# Designing a minibinder against an HNH nuclease domain-containing protein

The target is an HNH nuclease domain-containing protein from Enterobacterales.

Target sequence: MSITQERLKEVLKYDPLTGLFVWIKRTNSRSTPGKIAWNADTYGYIQIMIDKKLIFAHRLAFLYMDGALPPADKCVDHINGNPKDNRWDNLRIVTQFVNQQNRHKVRKGAKSELIGANWCKARGVWRSAIRINGQRKELGSFQTAELAHEAYMKAKAEMCR

Starting binder sequence: NEEEETEEMFKELQKELDKFDGDDEDSKSLRKILKIIKEQEGGEREMLEFLRSAVEKYKRRRQ

Backbone model:
């Protein structure tokens, strides 16, 4: 069951001007009232544990301000590129970037037929890329379109943090 | 050094916030957050940078 806006406001105070979440109710060992929720993942995104669910602070900002989490298939973009900067005016919901590419599949070895696989003629390799938080992320260079596509599918499964 | 820079930022923001004798919710929230940042164990510099940006936005809205 997903967290409600009411529950979120019961345990945390979000300040849209600073982007900071402050604990107001102890819910676990790390939710000390009066402390700022400041646990970052390896990519720098702030994560907050509420009722045994680990949720990105940038998604919680939308629940707090709008009353609903962004849909699971949409990502939140930090406009200035800083994943710790959750000020309300620095956040925007980005539309899906791969949905149109998923409609052009099922062709062996051909350029652009596999989602996320792009032939780089200048270097003679397949490149894999995915868009995360409004920014294009290179996933590597590969000898075949299929390997580039596999890298894309792995990254997509981890998308929308 | 970083500790001295953080202390200078804290003093600067305290001084800026003291200029606003407002009873509005934004002014109260910013002052409360400054006090909360003082009690943190890590990340204070980044938090103060966010607060500095918030104070600047608050000042622009009052012009």
């Amino acid at each position: 069951m997903s967290i409600t806006q009411e529950r979120l406001k019961e345990v945390l105070k979000y300040d849209p001007l600073t982007g900071l979440f402050v604990w107001i109710k102890r819910t676990n060992s790390r939710s000390t009232p009066g402390k700022i929720a400041w646990n970052a993942d390896t990519y720098g995104y702030i994560q907050i544990m509420i009722d045994k669910k680990l949720i990105f602070a940038h998604r919680l900002a939308f629940l707090y301000m709008d009353g609903a989490l962004p849909p699971a298939d949409k990502c939140v973009d930090h406009i200035n590129g800083n994943p710790k900067d959750n000020r309300w005016d620095n956040l925007r919901i980005v539309t899906q970037f791969v949905n149109q590419q998923n409609r052009h599949k099922v062709r062996k070895g051909a350029k652009s037929e596999l989602i996320g696989a792009n032939w780089c003629k200048a270097r003679g390799v397949w490149r894999s890329a995915i868009r995360i938080n409004g920014q294009r992320k290179e996933l590597g260079s590969f000898q075949t379109a299929e390997l580039a596509h596999e890298a894309y599918m792995k990254a997509k499964a981890e998308m929308c943090r | 050094n970083e500790e001295e820079e953080t202390e200078e930022m804290f003093k600067e923001l305290q001084k800026e916030l003291d200029k606003f004798d407002g009873d509005d919710e934004d002014s109260k929230s910013l002052r409360k957050i400054l006090k909360i940042i003082k009690e943190q164990e890590g990340g204070e510099r980044e938090m103060l940078e966010f607060l500095r940006s918030a104070v600047e936005k608050y000042k622009r809205r009052r012009q």

Every structure and outcome here comes from a computed prediction of the interface, not from a measurement.

## I37F

Binder Ile37, in helix 2, rests against target Leu20. What happens when a larger, aromatic phenylalanine takes its place?

Predicted binding is greatly reduced, and the starting design remains the incumbent. Phe37 reaches target Leu20 and Ile36, and binder Glu44 gains a hydrogen bond to target Trp38. However, binder Gln40 loses its packing against target Ile36, and binder Met47 comes away from Leu20. The ring may be crowding its neighbours.

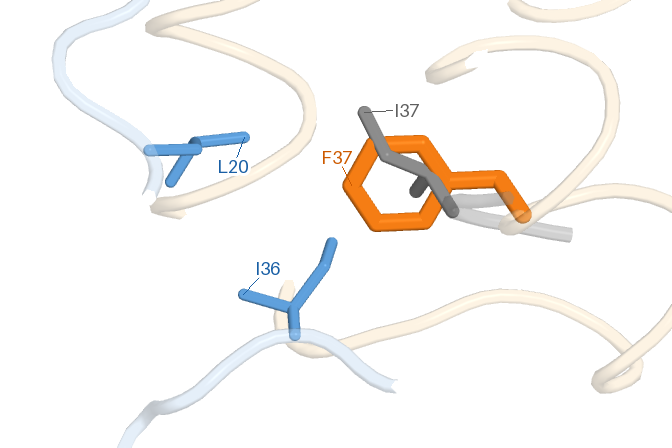
I37F beside target Leu20 and Ile36, with the old side chain in gray, the new one in orange and target residues in blue. Each close-up shows one of several predicted models, with close polar atoms joined by dashes; the text counts only contacts that most of the models share.

## I33R+M47V

Binder Ile33, in helix 2, lies against target Asp15 and Thr18, while Met47, in helix 3, meets target Leu20, Ile36 and Trp38. How do arginine and valine fare in these places?

The pair is expected to hurt badly and is dropped. The candidate cannot be placed reliably on the target, so its contacts are unknown. Burying a charge at 33 or shortening the side chain at 47 could each be responsible.

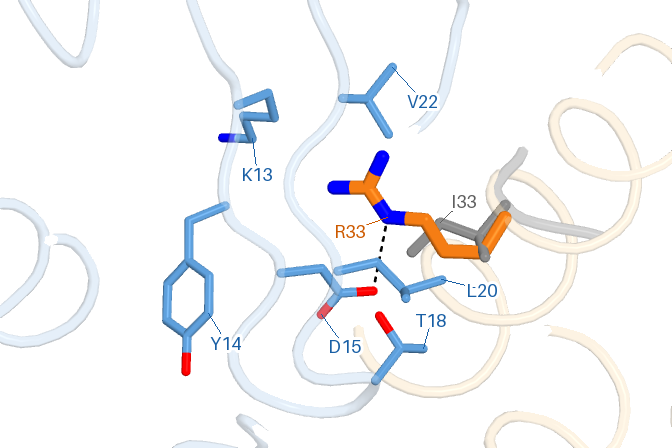
I33R with nearby target residues, including Asp15, Thr18, Leu20 and Val22.

## F50Q

In helix 3, binder Phe50 touches target Trp38, Lys84 and Asp85. What comes of trading its ring for a polar glutamine?

Predicted binding is essentially unchanged, so the incumbent keeps Phe50. Gln50 stays against Asp85 and forms a hydrogen bond with the backbone of target Thr18, which may offset the lost aromatic packing. Nearby, binder Ser53 exchanges its hydrogen bond to target Arg87 for simple contact.

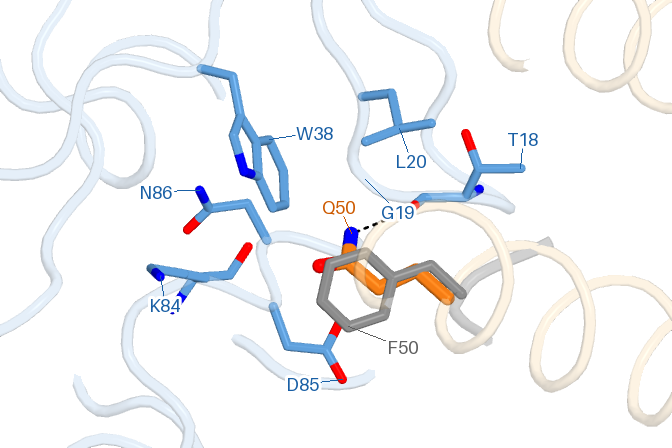
F50Q among target residues including Thr18, Trp38, Lys84 and Asp85.

## L30M+L51E

Binder Leu30, in helix 2, leans on target Leu17, and Leu51, in helix 3, only grazes target Thr18. What if they become methionine and glutamate?

Predicted binding falls steeply, and both leucines stay. No dependable bound arrangement emerges. A charge at 51 might disturb packing between the binder's helices, but its effect cannot be separated from that of Met30.

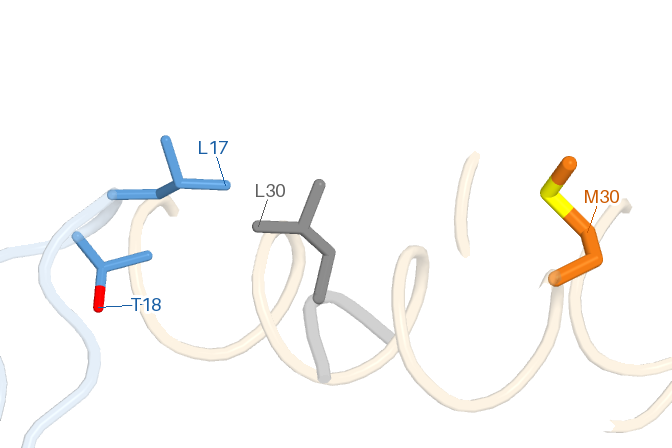
L30M near target Leu17 and Thr18, with the candidate laid onto the earlier design's pose.

## K32E

Binder Lys32, in helix 2, makes no lasting contact with the target. Does reversing its charge matter?

The change is expected neither to help nor to hurt, and it is not adopted. Glu32 also finds no partner on the target, which probably explains why either charge serves.

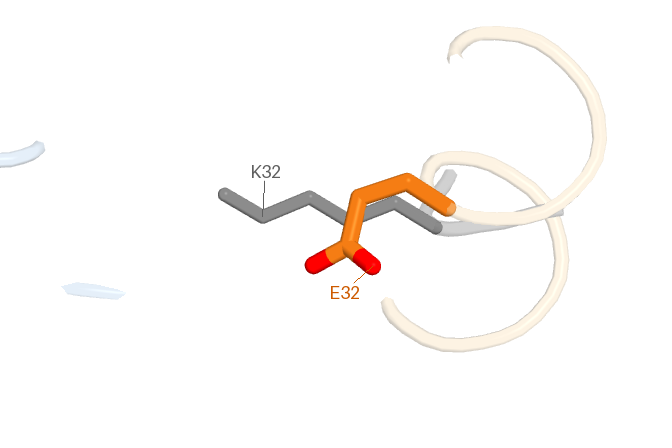
K32E, with no target residue close enough to be drawn.

## I36F+I37R

In helix 2, the binder's Ile36 sits against the target's Val22 and Ile36, and binder Ile37 meets target Leu20. How does this surface respond to phenylalanine at 36 and arginine at 37?

Predicted binding is sharply reduced, so the incumbent stands. The candidate's placement is too uncertain to read contacts from. Both candidates that put a larger residue at 37 do poorly, suggesting limited room on this nonpolar patch, though Phe36 or the new charge may also contribute.

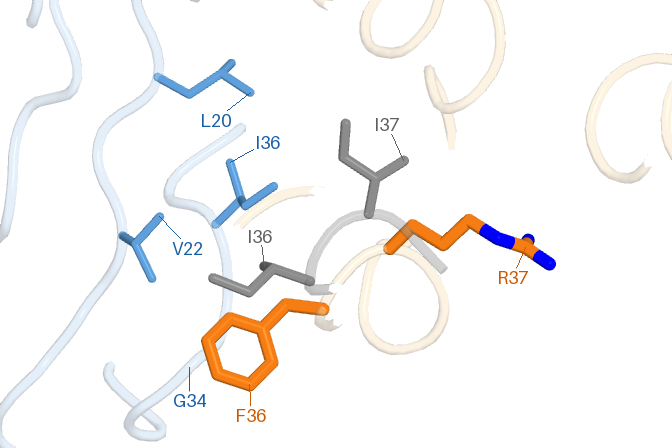
I36F+I37R beside target Leu20, Val22, Gly34 and Ile36.

## A54G

The methyl group of binder Ala54, in helix 3, presses against target Leu17 and Thr18. What follows when glycine removes it?

Predicted binding is improved, and this candidate becomes the incumbent. Gly54 only brushes those residues, while binder Ile36 gains packing against target Lys35, and binder Ser53 against target Arg87. Glycine usually destabilizes a helix, but here the missing methyl may let the binder settle more comfortably on the target loop.

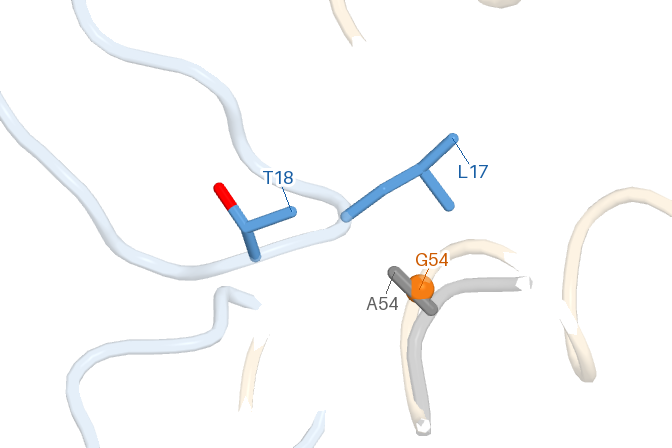
A54G next to target Leu17 and Thr18.

## M47P+F50N

Binder Met47 spans target Leu20, Ile36 and Trp38, and one turn along helix 3, Phe50 covers target Trp38, Lys84 and Asp85. What do proline at 47 and asparagine at 50 do?

Together they are expected to hurt, and neither is kept. Pro47 retains methionine's partners, while Asn50 touches Leu20 and Trp38 and hydrogen-bonds to the target backbone at Thr18 and Lys84. These contacts do not explain the decline. Proline lacks a backbone NH and may strain the helix, but it is not tested alone.

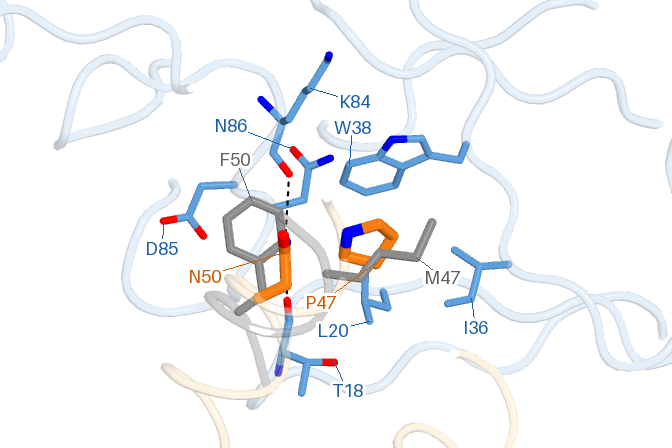
M47P+F50N among target residues including Thr18, Leu20, Ile36, Trp38 and Lys84.

## E46D+S53W

In helix 3, binder Glu46 lies against target Trp38 and forms a salt bridge with target Lys84, while binder Ser53 hydrogen-bonds to target Arg87. What is the effect of a shorter acid at 46 and a bulky tryptophan at 53?

Predicted binding stays about level, and the incumbent is retained. Asp46 loses the salt bridge, Trp53 meets target Asn80 and Asn82, and the binder shifts. Its Asp26 and Leu30 leave target Leu17, with Asp26 pairing with Arg87 instead. Gains and losses seem to cancel, so a similar outcome can conceal a different interface.

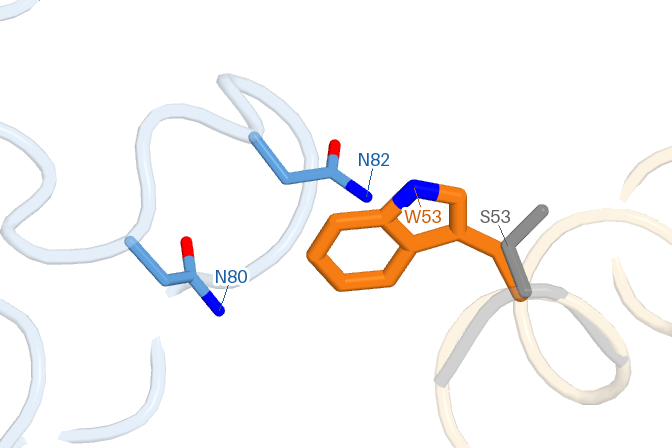
S53W near target Asn80 and Asn82, with the old binder laid onto the new pose.

## Q40I

Binder Gln40, in the loop after helix 2, touches target Ile36 and hydrogen-bonds to its backbone. How does a nonpolar isoleucine compare?

This change is expected to hurt a great deal, so Gln40 stays. Ile40 hardly reaches target Ile36, and its side chain cannot form a hydrogen bond. Glutamine's length and amide probably anchor this edge of the interface: even a hydrophobic target residue offers a polar backbone.

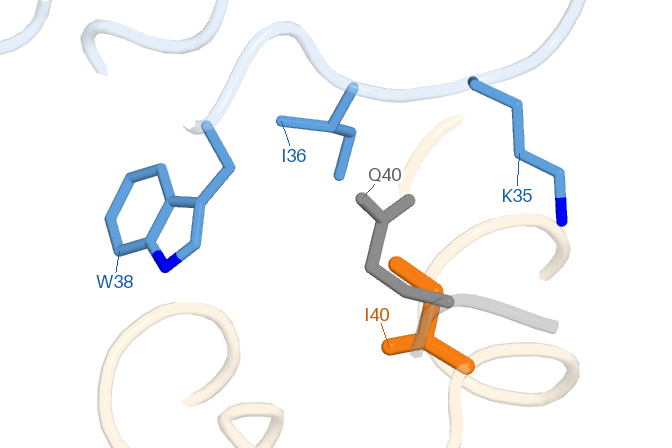
Q40I beside target Lys35, Ile36 and Trp38.

## I33V

Binder Ile33 fits against target Asp15 and Thr18. Does valine, one carbon smaller, make a difference?

Predicted binding is reduced, and the incumbent keeps isoleucine. Val33 makes only glancing contact with target Asp15, Thr18 and Leu20. The two side chains are chemically alike, so the likely cause is lost reach.

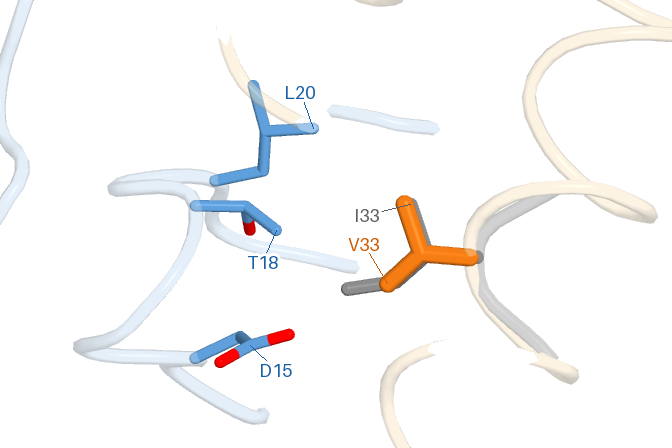
I33V facing target Asp15, Thr18 and Leu20.

## F50Q+S53K

Binder Phe50 lies on target Trp38, Lys84 and Asp85, and binder Ser53 touches and hydrogen-bonds to target Arg87. What happens with glutamine at 50 and lysine at 53?

The pair is expected to help, and both changes join A54G in the incumbent. Gln50 hydrogen-bonds to target Asp85 and the Thr18 backbone, and also touches target Leu20. Lys53 forms a salt bridge with Asp85, although it lies against the similarly charged Arg87.

A polar network around Asp85 plausibly explains the gain. F50Q alone is neutral in the earlier design with Ala54, and S53K is not tested alone, so the credit belongs to the pair.

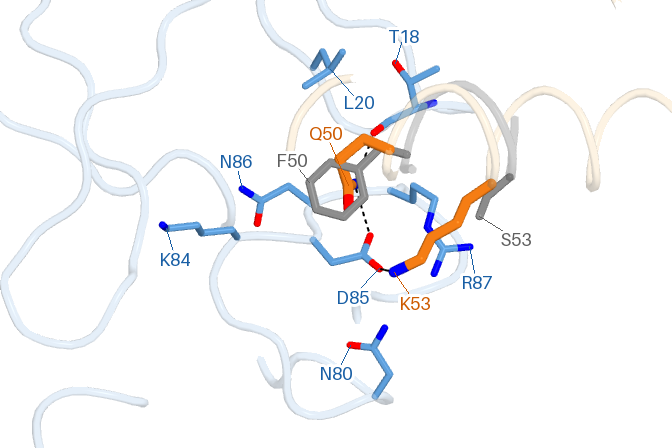
F50Q+S53K among target residues including Thr18, Leu20, Asp85 and Arg87.

## E16Q

Binder Glu16, in helix 1, has no persistent partner on the target. What does neutralizing it to glutamine do?

Predicted binding is unchanged, and Glu16 remains. Gln16 likewise stays clear of the target, so the charge here probably matters little to the interface.

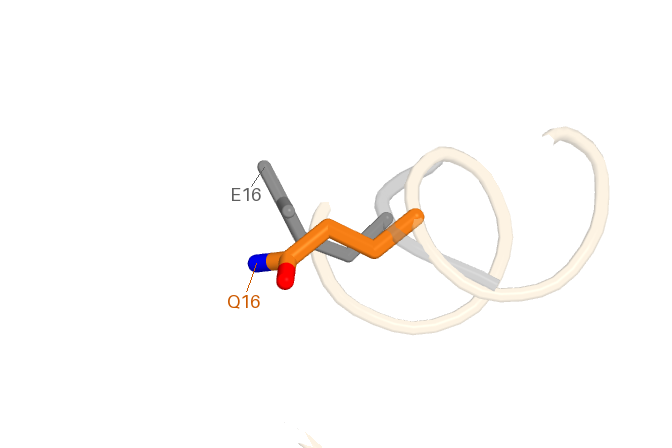
E16Q, with no target residue near enough to appear.

## K57T+R61K

Toward the end of helix 3, binder Lys57 touches target Leu17 and forms a salt bridge with target Asp89, while binder Arg61 just skims Leu17. How do threonine at 57 and lysine at 61 fare?

No real difference in binding is predicted, and the incumbent holds. Thr57 keeps the Leu17 contact but loses the salt bridge, and Lys61 has no stable contact. Binder Gln40 and Glu46 gain hydrogen bonds to the target's Gly34 backbone and Trp38, respectively. These may compensate, or the salt bridge may be worth little.

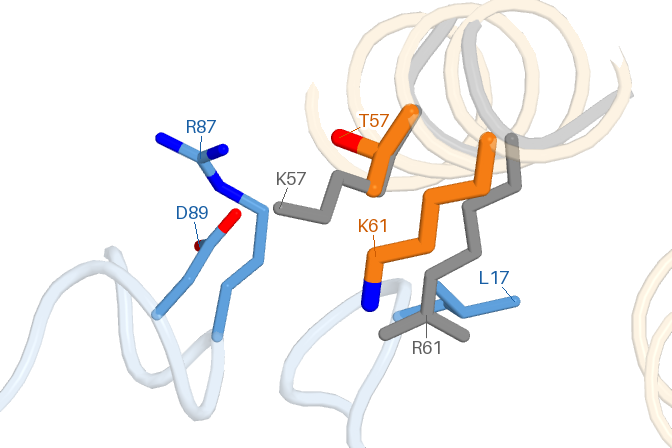
K57T+R61K near target Leu17, Arg87 and Asp89.

## R61K

Binder Arg61 sits at the fringe of target Leu17. What does lysine do here when binder Lys57 is left in place?

It leaves predicted binding about the same and is not carried forward. Lys61 keeps both the positive charge and the faint contact with Leu17, consistent with a peripheral role.

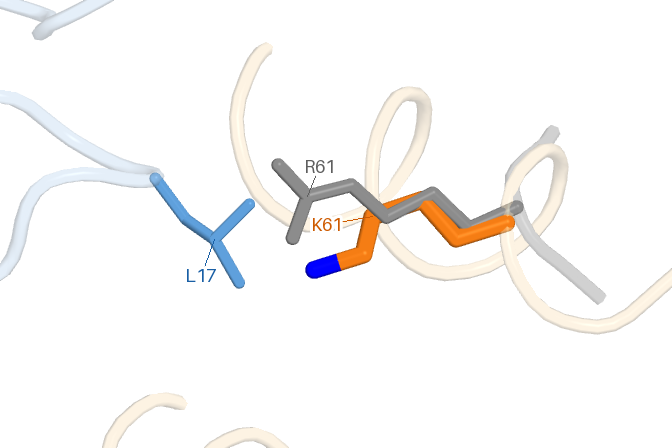
R61K beside target Leu17.

## K15R+K28Q

Neither binder Lys15, in helix 1, nor Lys28, in helix 2, steadily engages the target. What if they become arginine and glutamine?

The expected effect is negligible, so both lysines stay. The new side chains do not engage the target either, which is the likely reason.

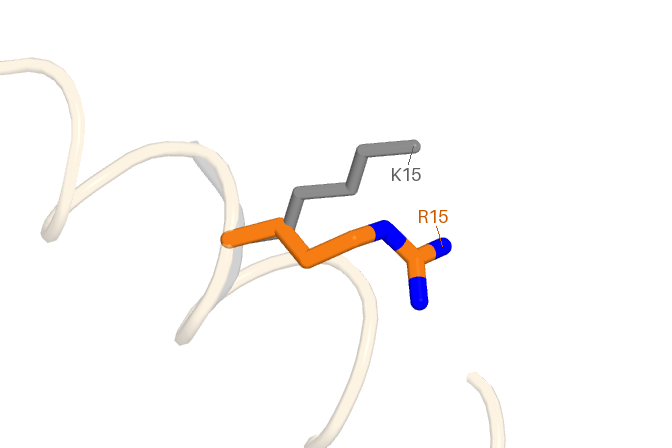
K15R, with no target residue within drawing range.

## D23E

Binder Asp23 lies in the loop before helix 2, without a regular target contact. Does lengthening it to glutamate have an effect?

Predicted binding holds steady, and the change is set aside. Glu23 keeps the charge, and its extra length apparently brings no partner within reach.

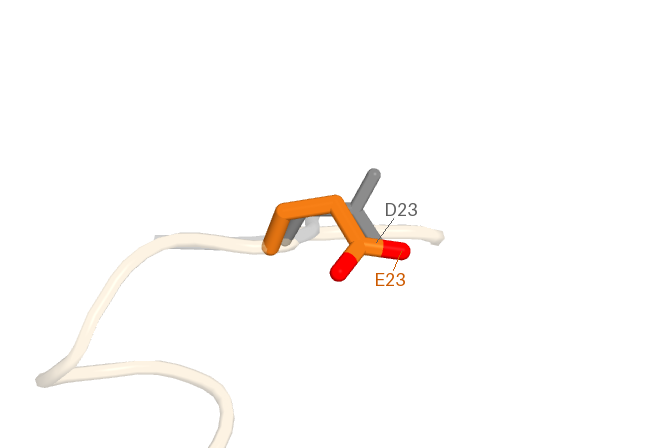
D23E, with no target residue close enough to show.

## A54G+F50Q+S53K

The best design overall carries A54G+F50Q+S53K. Its predicted binding is improved over the start, and its interface is modelled with confidence.

Final binder sequence: NEEEETEEMFKELQKELDKFDGDDEDSKSLRKILKIIKEQEGGEREMLEQLRKGVEKYKRRRQ

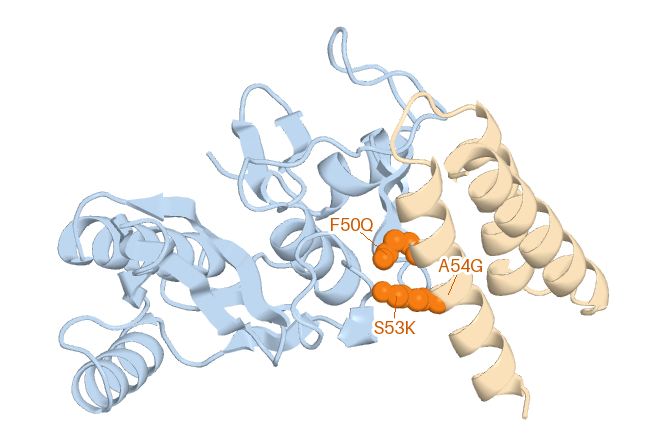
The whole final complex, with the target in pale blue, the binder in pale orange and the side chains that differ from the start as orange spheres.

What, then, does this target want from a binder? Along binder helix 2, the predictions favor closely fitted aliphatic side chains: isoleucine at 33 against target Asp15 and Thr18, and isoleucine over phenylalanine at 37. They also favor glutamine at 40, whose amide reaches the backbone of target Ile36. Binder Ile36 and Met47 cover the nonpolar patch of target Val22, Ile36 and Trp38, though neither is changed on its own.

Along helix 3, the predictions favor glycine at 54, facing target Leu17 and Thr18, and glutamine at 50 together with lysine at 53, both engaging target Asp85. The salt bridges from binder Glu46 and Lys57 appear negotiable, since candidates that lose them while gaining other contacts come out about even.

The predictions argue against shortening binder position 33, enlarging 37 or replacing the amide at 40 with isoleucine. Less certainly, because these changes come in pairs, they discourage charges at 33, 37 and 51, and valine or proline at 47. The changes tried away from the interface offer no predicted gain.